# A helical minibinder on the loops and strands of GarA

The binder covered a patch of loops and short strands on the glycogen accumulation regulator GarA from Pirellulaceae. Prolines and leucines gave this surface its nonpolar footholds, exposed backbone offered hydrogen bonds, and arginine and lysine side chains supplied positive charge. All structures and binding outcomes described here were computed, and would need confirming by experiment.

Target sequence: MNYKFVWVDTSSGIDRQQWVLIPPVTVGRCPTAEITISDGSISRKHCQFLLDPYGSLVVRDLGSKNGVYVDERRVDKAVLLPGSEVKIGVVTLRVEMTDEAVDQIDEPDSAFDLEVYDLGETQPVKILPPAEGAG

Starting design, 90 residues: QSWKELRKMYTIRFILLARKYSRKFAIALMAGLISEKDFKQYMKLDEKAKDEWEKLKKNLPDKEYVKAIIKLIERVDKEMEELLEEALSN

Co-folded model of the target and the binder:
Amino acid sequence: MNYKFVWVDTSSGIDRQQWVLIPPVTVGRCPTAEITISDGSISRKHCQFLLDPYGSLVVRDLGSKNGVYVDERRVDKAVLLPGSEVKIGVVTLRVEMTDEAVDQIDEPDSAFDLEVYDLGETQPVKILPPAEGAG
Amino acid sequence: QSWKELRKMYTIRFILLARKYSRKFAIALMAGLISEKDFKQYMKLDEKAKDEWEKLKKNLPDKEYVKAIIKLIERVDKEMEELLEEALSN
């Protein structure tokens, strides 16, 4: 099942950015996170969204500095209902199930993540399957 | 292929490697196949790998970066696979 993660501007309620992904989904400041948010209030590896054995969406704090908040309470782990909002630092993410197509890796939601790590180009670079990769 | 293009390719490969193990350890934890202690060990190794990666990005021209990141990818892949195998055998 696909999930839509929406970065909500809490002052206007207008979506700033969105991602359609399949859990597990890591959120963090580091480009290795599937959702990368370059904000100082976000830890490098801040939280994870996962499916539990019953198919419920769960958010877990991964030892973040500023915590993970659901319903204005700091949580270590919480089951999320459809449309739940999760606050991490200054960012609020709304999470919903969706039928929309999953975002492809060869089109990260911005080239910004890859540019922060010195890729030197504005367009995404495809990674071929790692057939004999790690030699 | 220029060294600049190779730098981009291997940087993406490192990112995908990190995401691969993040998913594997997360799934194993939620399935009850590994402990919270095992997951914390993974997090420590992951953090160390990212610190090492940051040094490569800031300190090396493209050719030297490519050589170093290939070695980093190979080492991290091996370390993570060994860690996961040991955790699953507990």

The binder began with two helices against the target. Helix 1 ran across GarA's Pro24, Pro31 and Thr32, while helix 2 faced its Arg44, Lys45 and Arg60. Each mutant was made from the working design, the best one up to that point, and compared with it.

## Along helix 1

The K4L mutant was about as likely to bind as the starting design, by the model. Near the beginning of helix 1, neither lysine nor leucine kept a lasting contact with GarA, although the pose shifted. Lysine was retained.

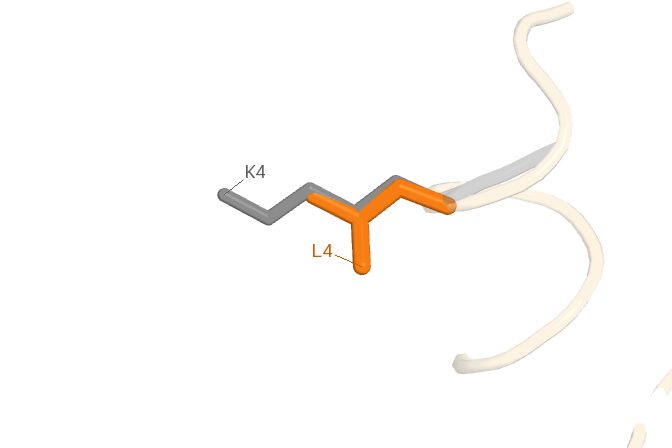
K4L, with the old side chain gray and the new one orange; target residues, blue in other close-ups, are too distant to appear. Only one of the repeated predictions is pictured each time, with dashes for its possible hydrogen bonds; the text counts only contacts that most of the models share.

The calculation strongly disfavored A26E. The binder's alanine had rested against target Pro24, and with glutamate no reliable pose emerged. A longer, charged side chain probably fitted poorly where a methyl group had met the proline ring.

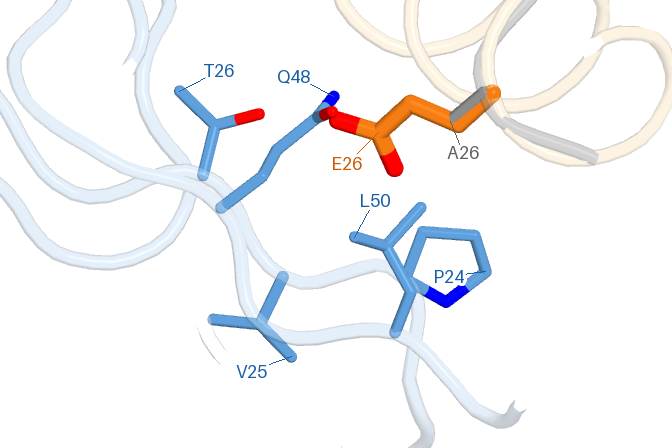
A26E beside target Pro24, Thr26, Gln48 and Leu50.

A26M also made binding far less likely, by the model. In place of alanine's fit against target Pro24, methionine left the complex without a dependable arrangement. Since methionine is nonpolar, size seemed a better explanation than charge alone.

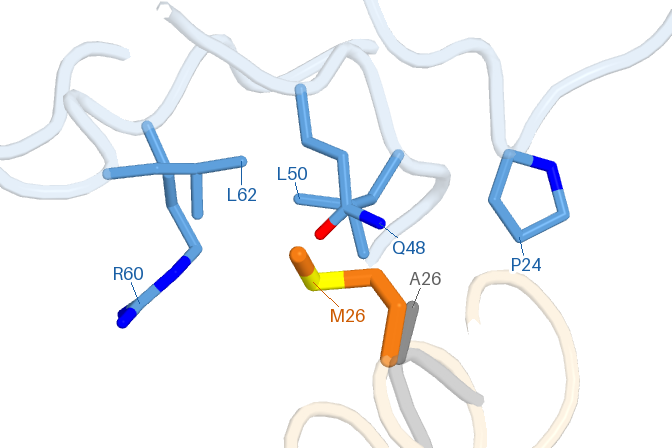
A26M among target Pro24, Gln48, Leu50, Arg60 and Leu62.

## The rim and the polar contacts

K57L was favored by the calculation and entered the working design. This helix 2 lysine had no stable partner on GarA, and leucine only grazed target Leu114. The pose shifted, however: binder Leu16 settled against target Asp106, binder Arg19 gained a hydrogen bond to the backbone of target Ile105, and binder Glu54 met target Arg44. The benefit may have come more from this resettling than from leucine's own light contact.

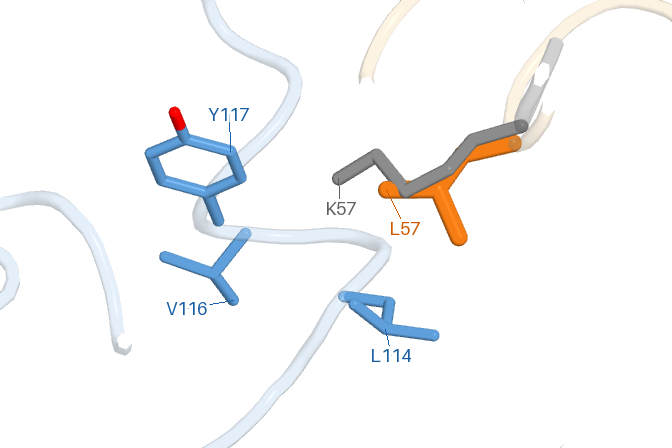
K57L near target Leu114, Val116 and Tyr117.

With R23K, the modelled likelihood of binding was essentially unchanged. The helix 1 arginine had hydrogen-bonded to the backbone of target Ile22 and Pro24. Lysine kept the bond to Pro24, lay against that residue and formed a salt bridge with target Glu34, but the recently gained contacts with target Asp106 and Ile105 disappeared. Gains and losses apparently balanced, and arginine stayed.

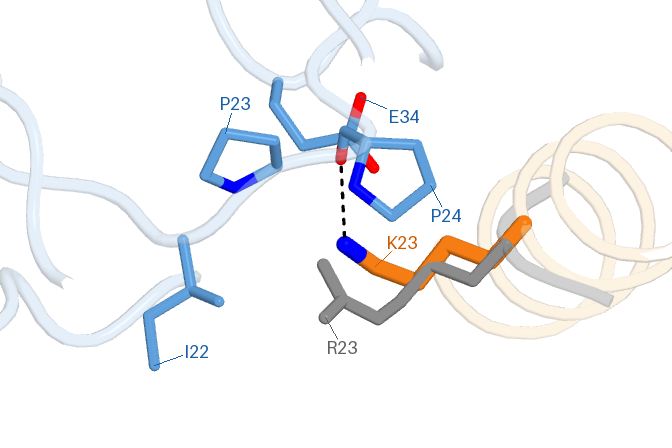
R23K with target Ile22, Pro23, Pro24 and Glu34.

The E36W mutant was far less likely to bind, by the model. Glutamate on helix 2 had formed a salt bridge with target Arg60, whereas the tryptophan mutant could not be placed with confidence. Losing the charge pair was a plausible cause, perhaps compounded by the bulky ring.

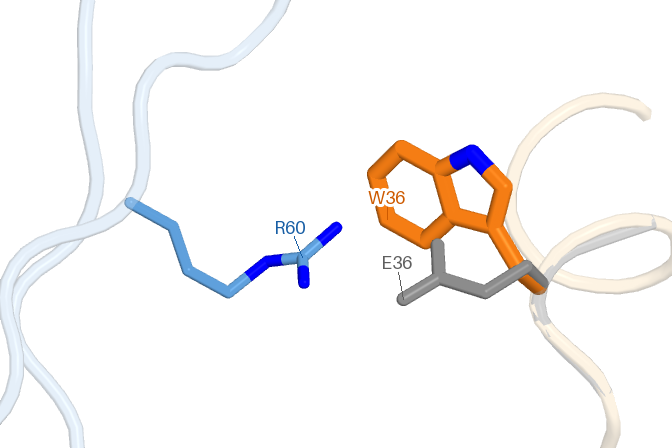
E36W opposite target Arg60.

F14Q was heavily disfavored by the calculation. In the working design, this helix 1 phenylalanine leaned on target Thr32, and glutamine yielded no trustworthy complex. A flexible polar amide probably could not replace the ring's packing, whether against GarA or within the binder.

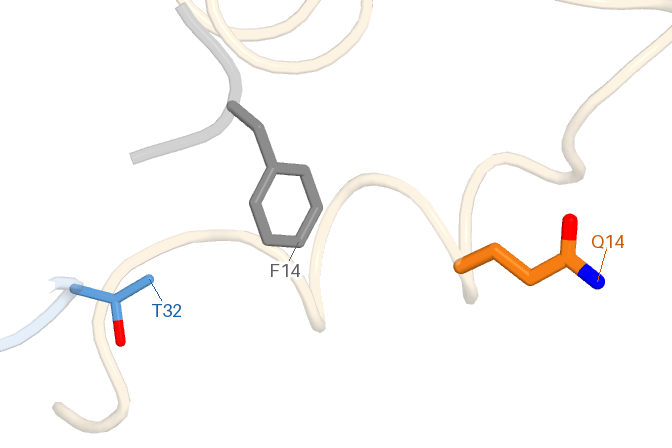
F14Q next to target Thr32.

By the model, R13K made binding more likely, and it was carried forward with K57L. Neither arginine nor lysine held a persistent target contact from this helix 1 position, and both are positively charged. The pose moved, but the contacts did not explain the improvement.

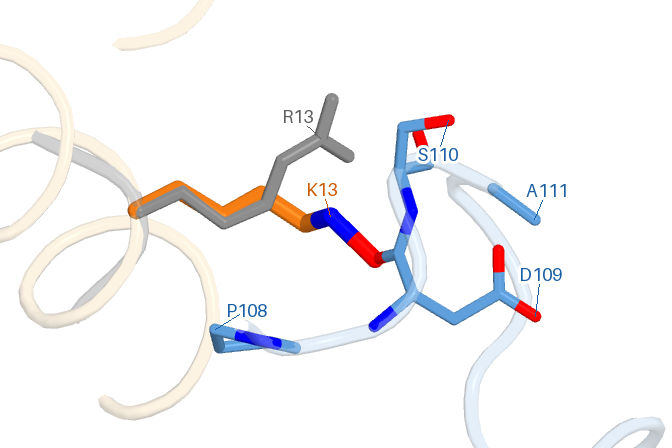
R13K with target Pro108, Asp109, Ser110 and Ala111.

The calculation disfavored D51Q. Aspartate on helix 2 had made a salt bridge with target Arg44, which the neutral glutamine merely brushed. Binder Glu47 picked up a bridge to that arginine in the shifted pose, but this apparently did not make up for the loss.

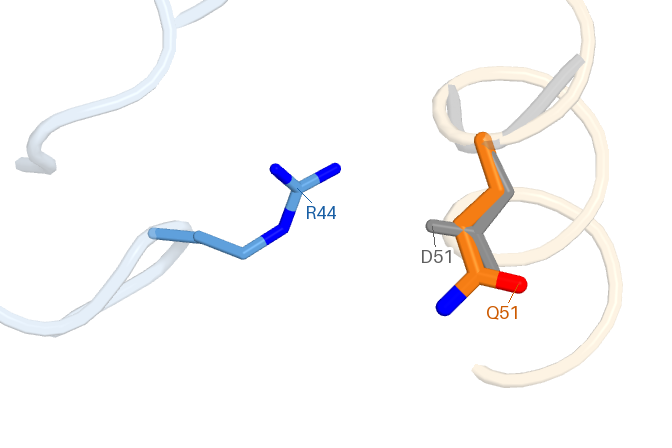
D51Q facing target Arg44.

## Around the target's prolines and basic side chains

W53G left the binder far less likely to bind, by the model. The helix 2 tryptophan had lain against target Pro31 in the working design, and the glycine mutant had no well-defined placement. Aromatic faces pack well on proline rings; glycine removed that surface and may also have loosened the helix.

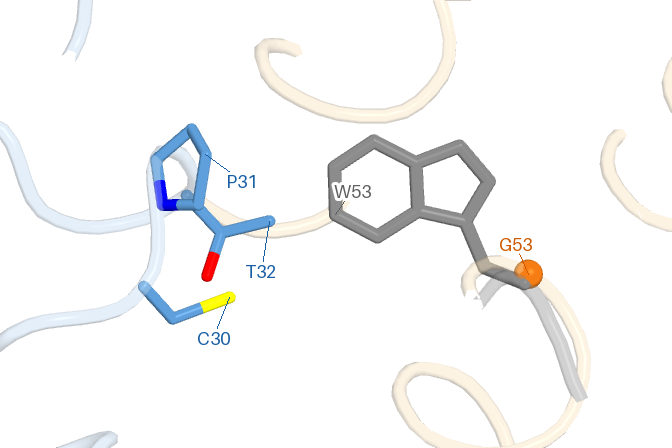
W53G beside target Cys30, Pro31 and Thr32.

A26Y was strongly disfavored by the calculation. Exchanging the small contact with target Pro24 for a phenol ring gave no credible pose. Although tyrosine often pairs well with proline, there seemed to be no room for it here.

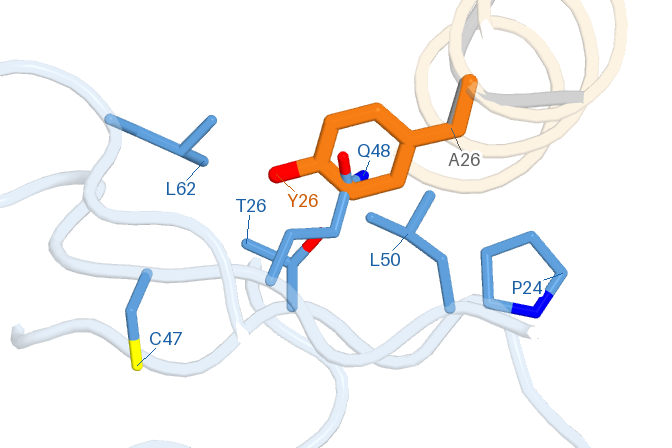
A26Y among target Pro24, Thr26, Gln48, Leu50 and Leu62.

The D46E mutant was less likely to bind, by the model. Glutamate preserved the salt bridge from helix 2 to target Lys45 and added packing against it, while binder Met43 reached target Leu62 as the pose shifted. The added contacts did not make a better design, possibly because the shorter aspartate held the charge pair at a more suitable spacing.

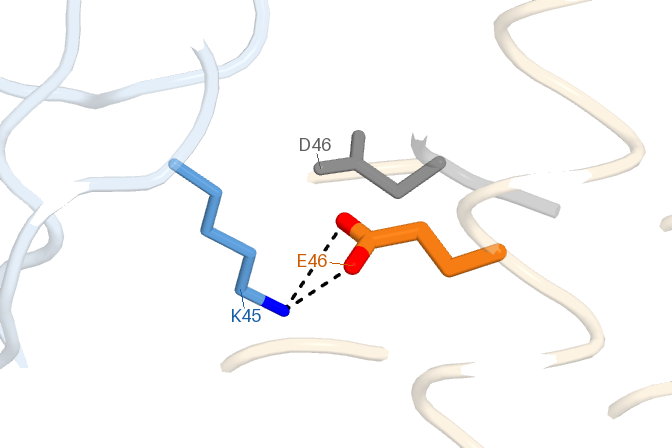
D46E opposite target Lys45.

For A18R, the calculation was sharply unfavorable. Alanine on helix 1 had sat against target Thr32, and with arginine the binder's position became uncertain. The helix probably passed too close to this loop to admit a long, charged side chain.

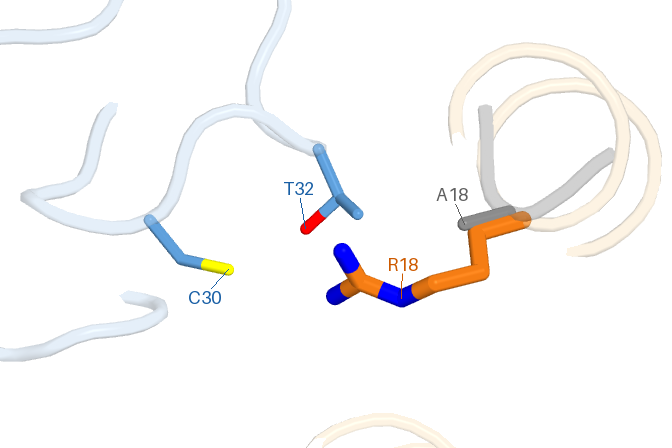
A18R near target Cys30 and Thr32.

By the model, A26F was far less likely to bind than the working design. Phenylalanine gave no reliable complex where alanine had fitted against target Pro24. Acidic, flexible nonpolar and aromatic replacements had now fared alike, pointing to their shared feature of being larger than alanine.

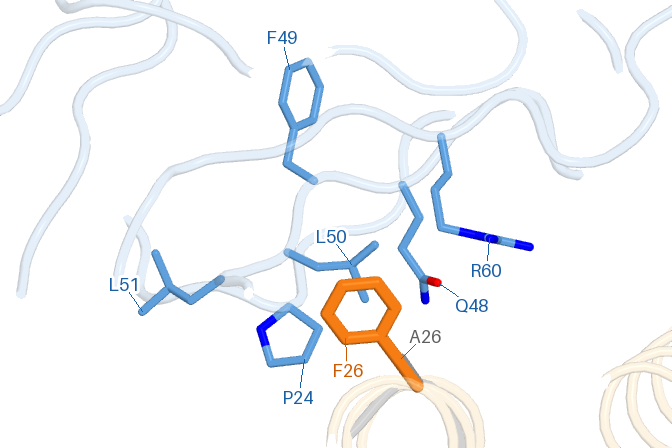
A26F with target Pro24, Gln48, Phe49, Leu50 and Arg60.

The calculation heavily disfavored E47Q. This helix 2 glutamate only skimmed target Arg44 in the working design, yet its neutral counterpart left the pose unresolved. So slight a contact did not explain so large an effect, though longer-range attraction to the basic patch may have mattered.

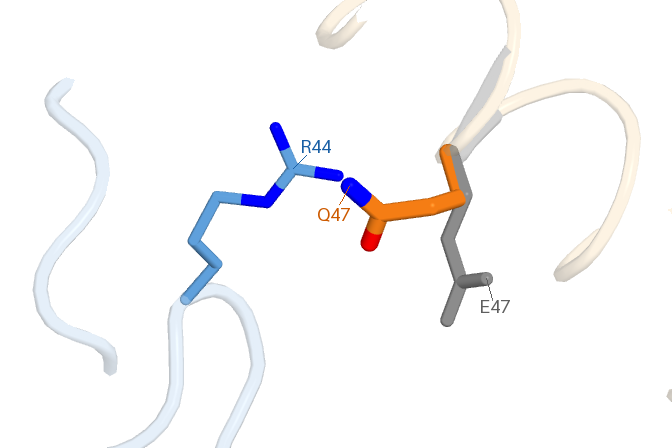
E47Q beside target Arg44.

E36M made binding much less likely, by the model. Methionine could not reproduce glutamate's salt bridge with target Arg60, and no dependable pose was found. Since a slender side chain fared as poorly as tryptophan, the missing negative charge was the likelier common cause.

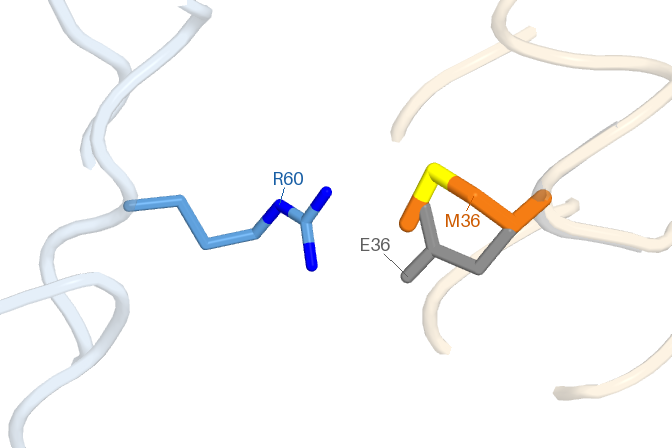
E36M facing target Arg60.

D46P was disfavored by a wide margin in the calculation. Aspartate had paired with target Lys45, whereas the proline mutant lacked a convincing placement. Proline removed the charge and, having no backbone amide hydrogen, probably disturbed helix 2 as well.

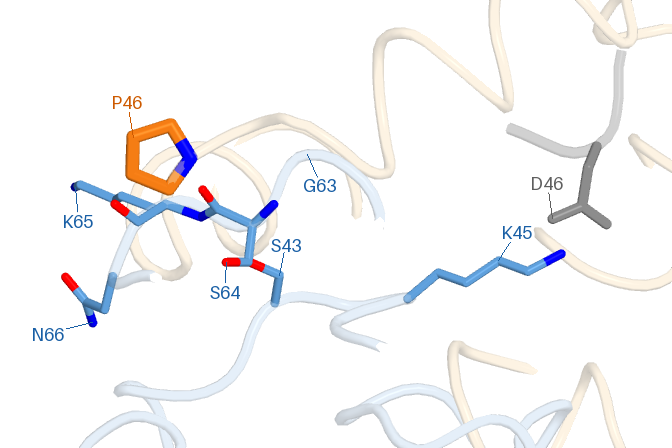
D46P near target Ser43, Lys45, Ser64 and Lys65.

The model rated I15H far less likely to bind. Isoleucine on helix 1 had nestled against target Pro31 and Thr32, and histidine produced no secure arrangement. Its flat, more polar ring presumably matched this loop less well than a branched hydrocarbon did.

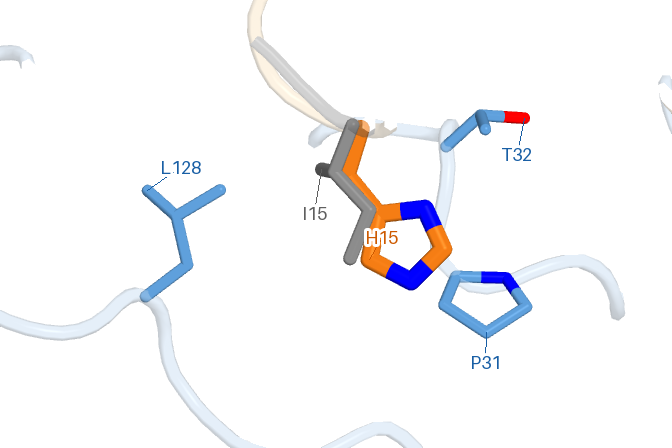
I15H with target Pro31, Thr32 and Leu128.

The calculation favored K50I, which joined the working design. The helix 2 lysine had touched target Cys30 and Thr32 and hydrogen-bonded to the latter, but its positive charge lay close to that of target Lys45. Isoleucine packed against target Cys30, Arg44 and Lys45. As the pose shifted, binder Arg19 came to rest on target Thr32, binder Met43 moved from target Lys45 to Leu62, and binder Tyr42 lost its hydrogen bond to target Lys45. Relief of charge repulsion, together with the new packing, plausibly outweighed the lost hydrogen bonds.

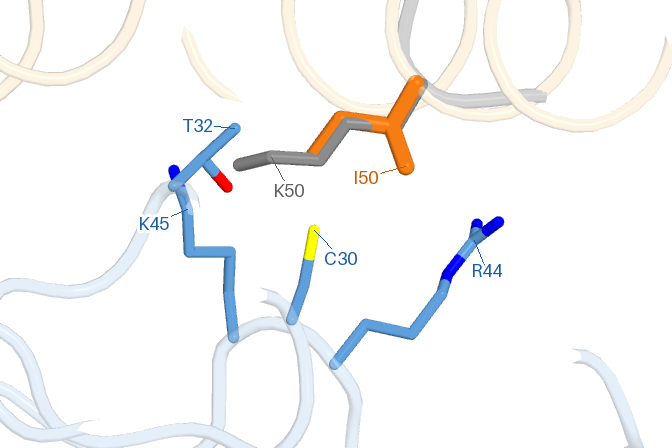
K50I among target Cys30, Thr32, Arg44 and Lys45.

## The interface as a whole

The best design combined K57L, R13K and K50I. By the model, it was far more likely to bind than the starting design, and its interface was predicted with confidence.

Final sequence: QSWKELRKMYTIKFILLARKYSRKFAIALMAGLISEKDFKQYMKLDEKAIDEWEKLLKNLPDKEYVKAIIKLIERVDKEMEELLEEALSN

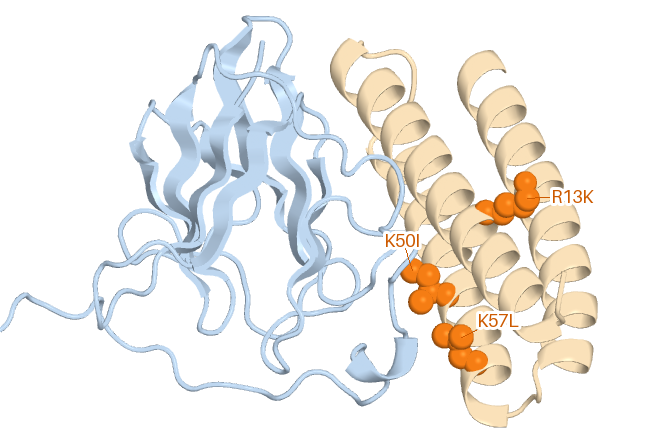
The final complex, with GarA pale blue, the binder pale orange and the side chains changed from the start as orange spheres.

On helix 1, the predictions favored a close fit to GarA's proline-bearing loops. That meant small alanines at binder positions 18 and 26, against target Thr32 and Pro24, and nonpolar packing from binder Phe14 and Ile15. Binder Arg19 and Arg23 bonded to the target's backbone, although position 19 was never varied and lysine served about equally at 23. Lysine was preferred at binder position 13, for no evident reason.

On helix 2, the predictions favored acids opposite GarA's basic residues: binder Glu36 for target Arg60, the short binder Asp46 for target Lys45, and binder Glu47 and Asp51 for target Arg44. Alongside these they preferred nonpolar side chains, with isoleucine at 50, tryptophan at 53 and leucine at 57. The things to avoid in the binder, by the model, were added bulk at 18 or 26, polar replacements at 14 or 15, loss of those acids, proline or glycine in place of helical contact residues, and a positive charge beside target Lys45.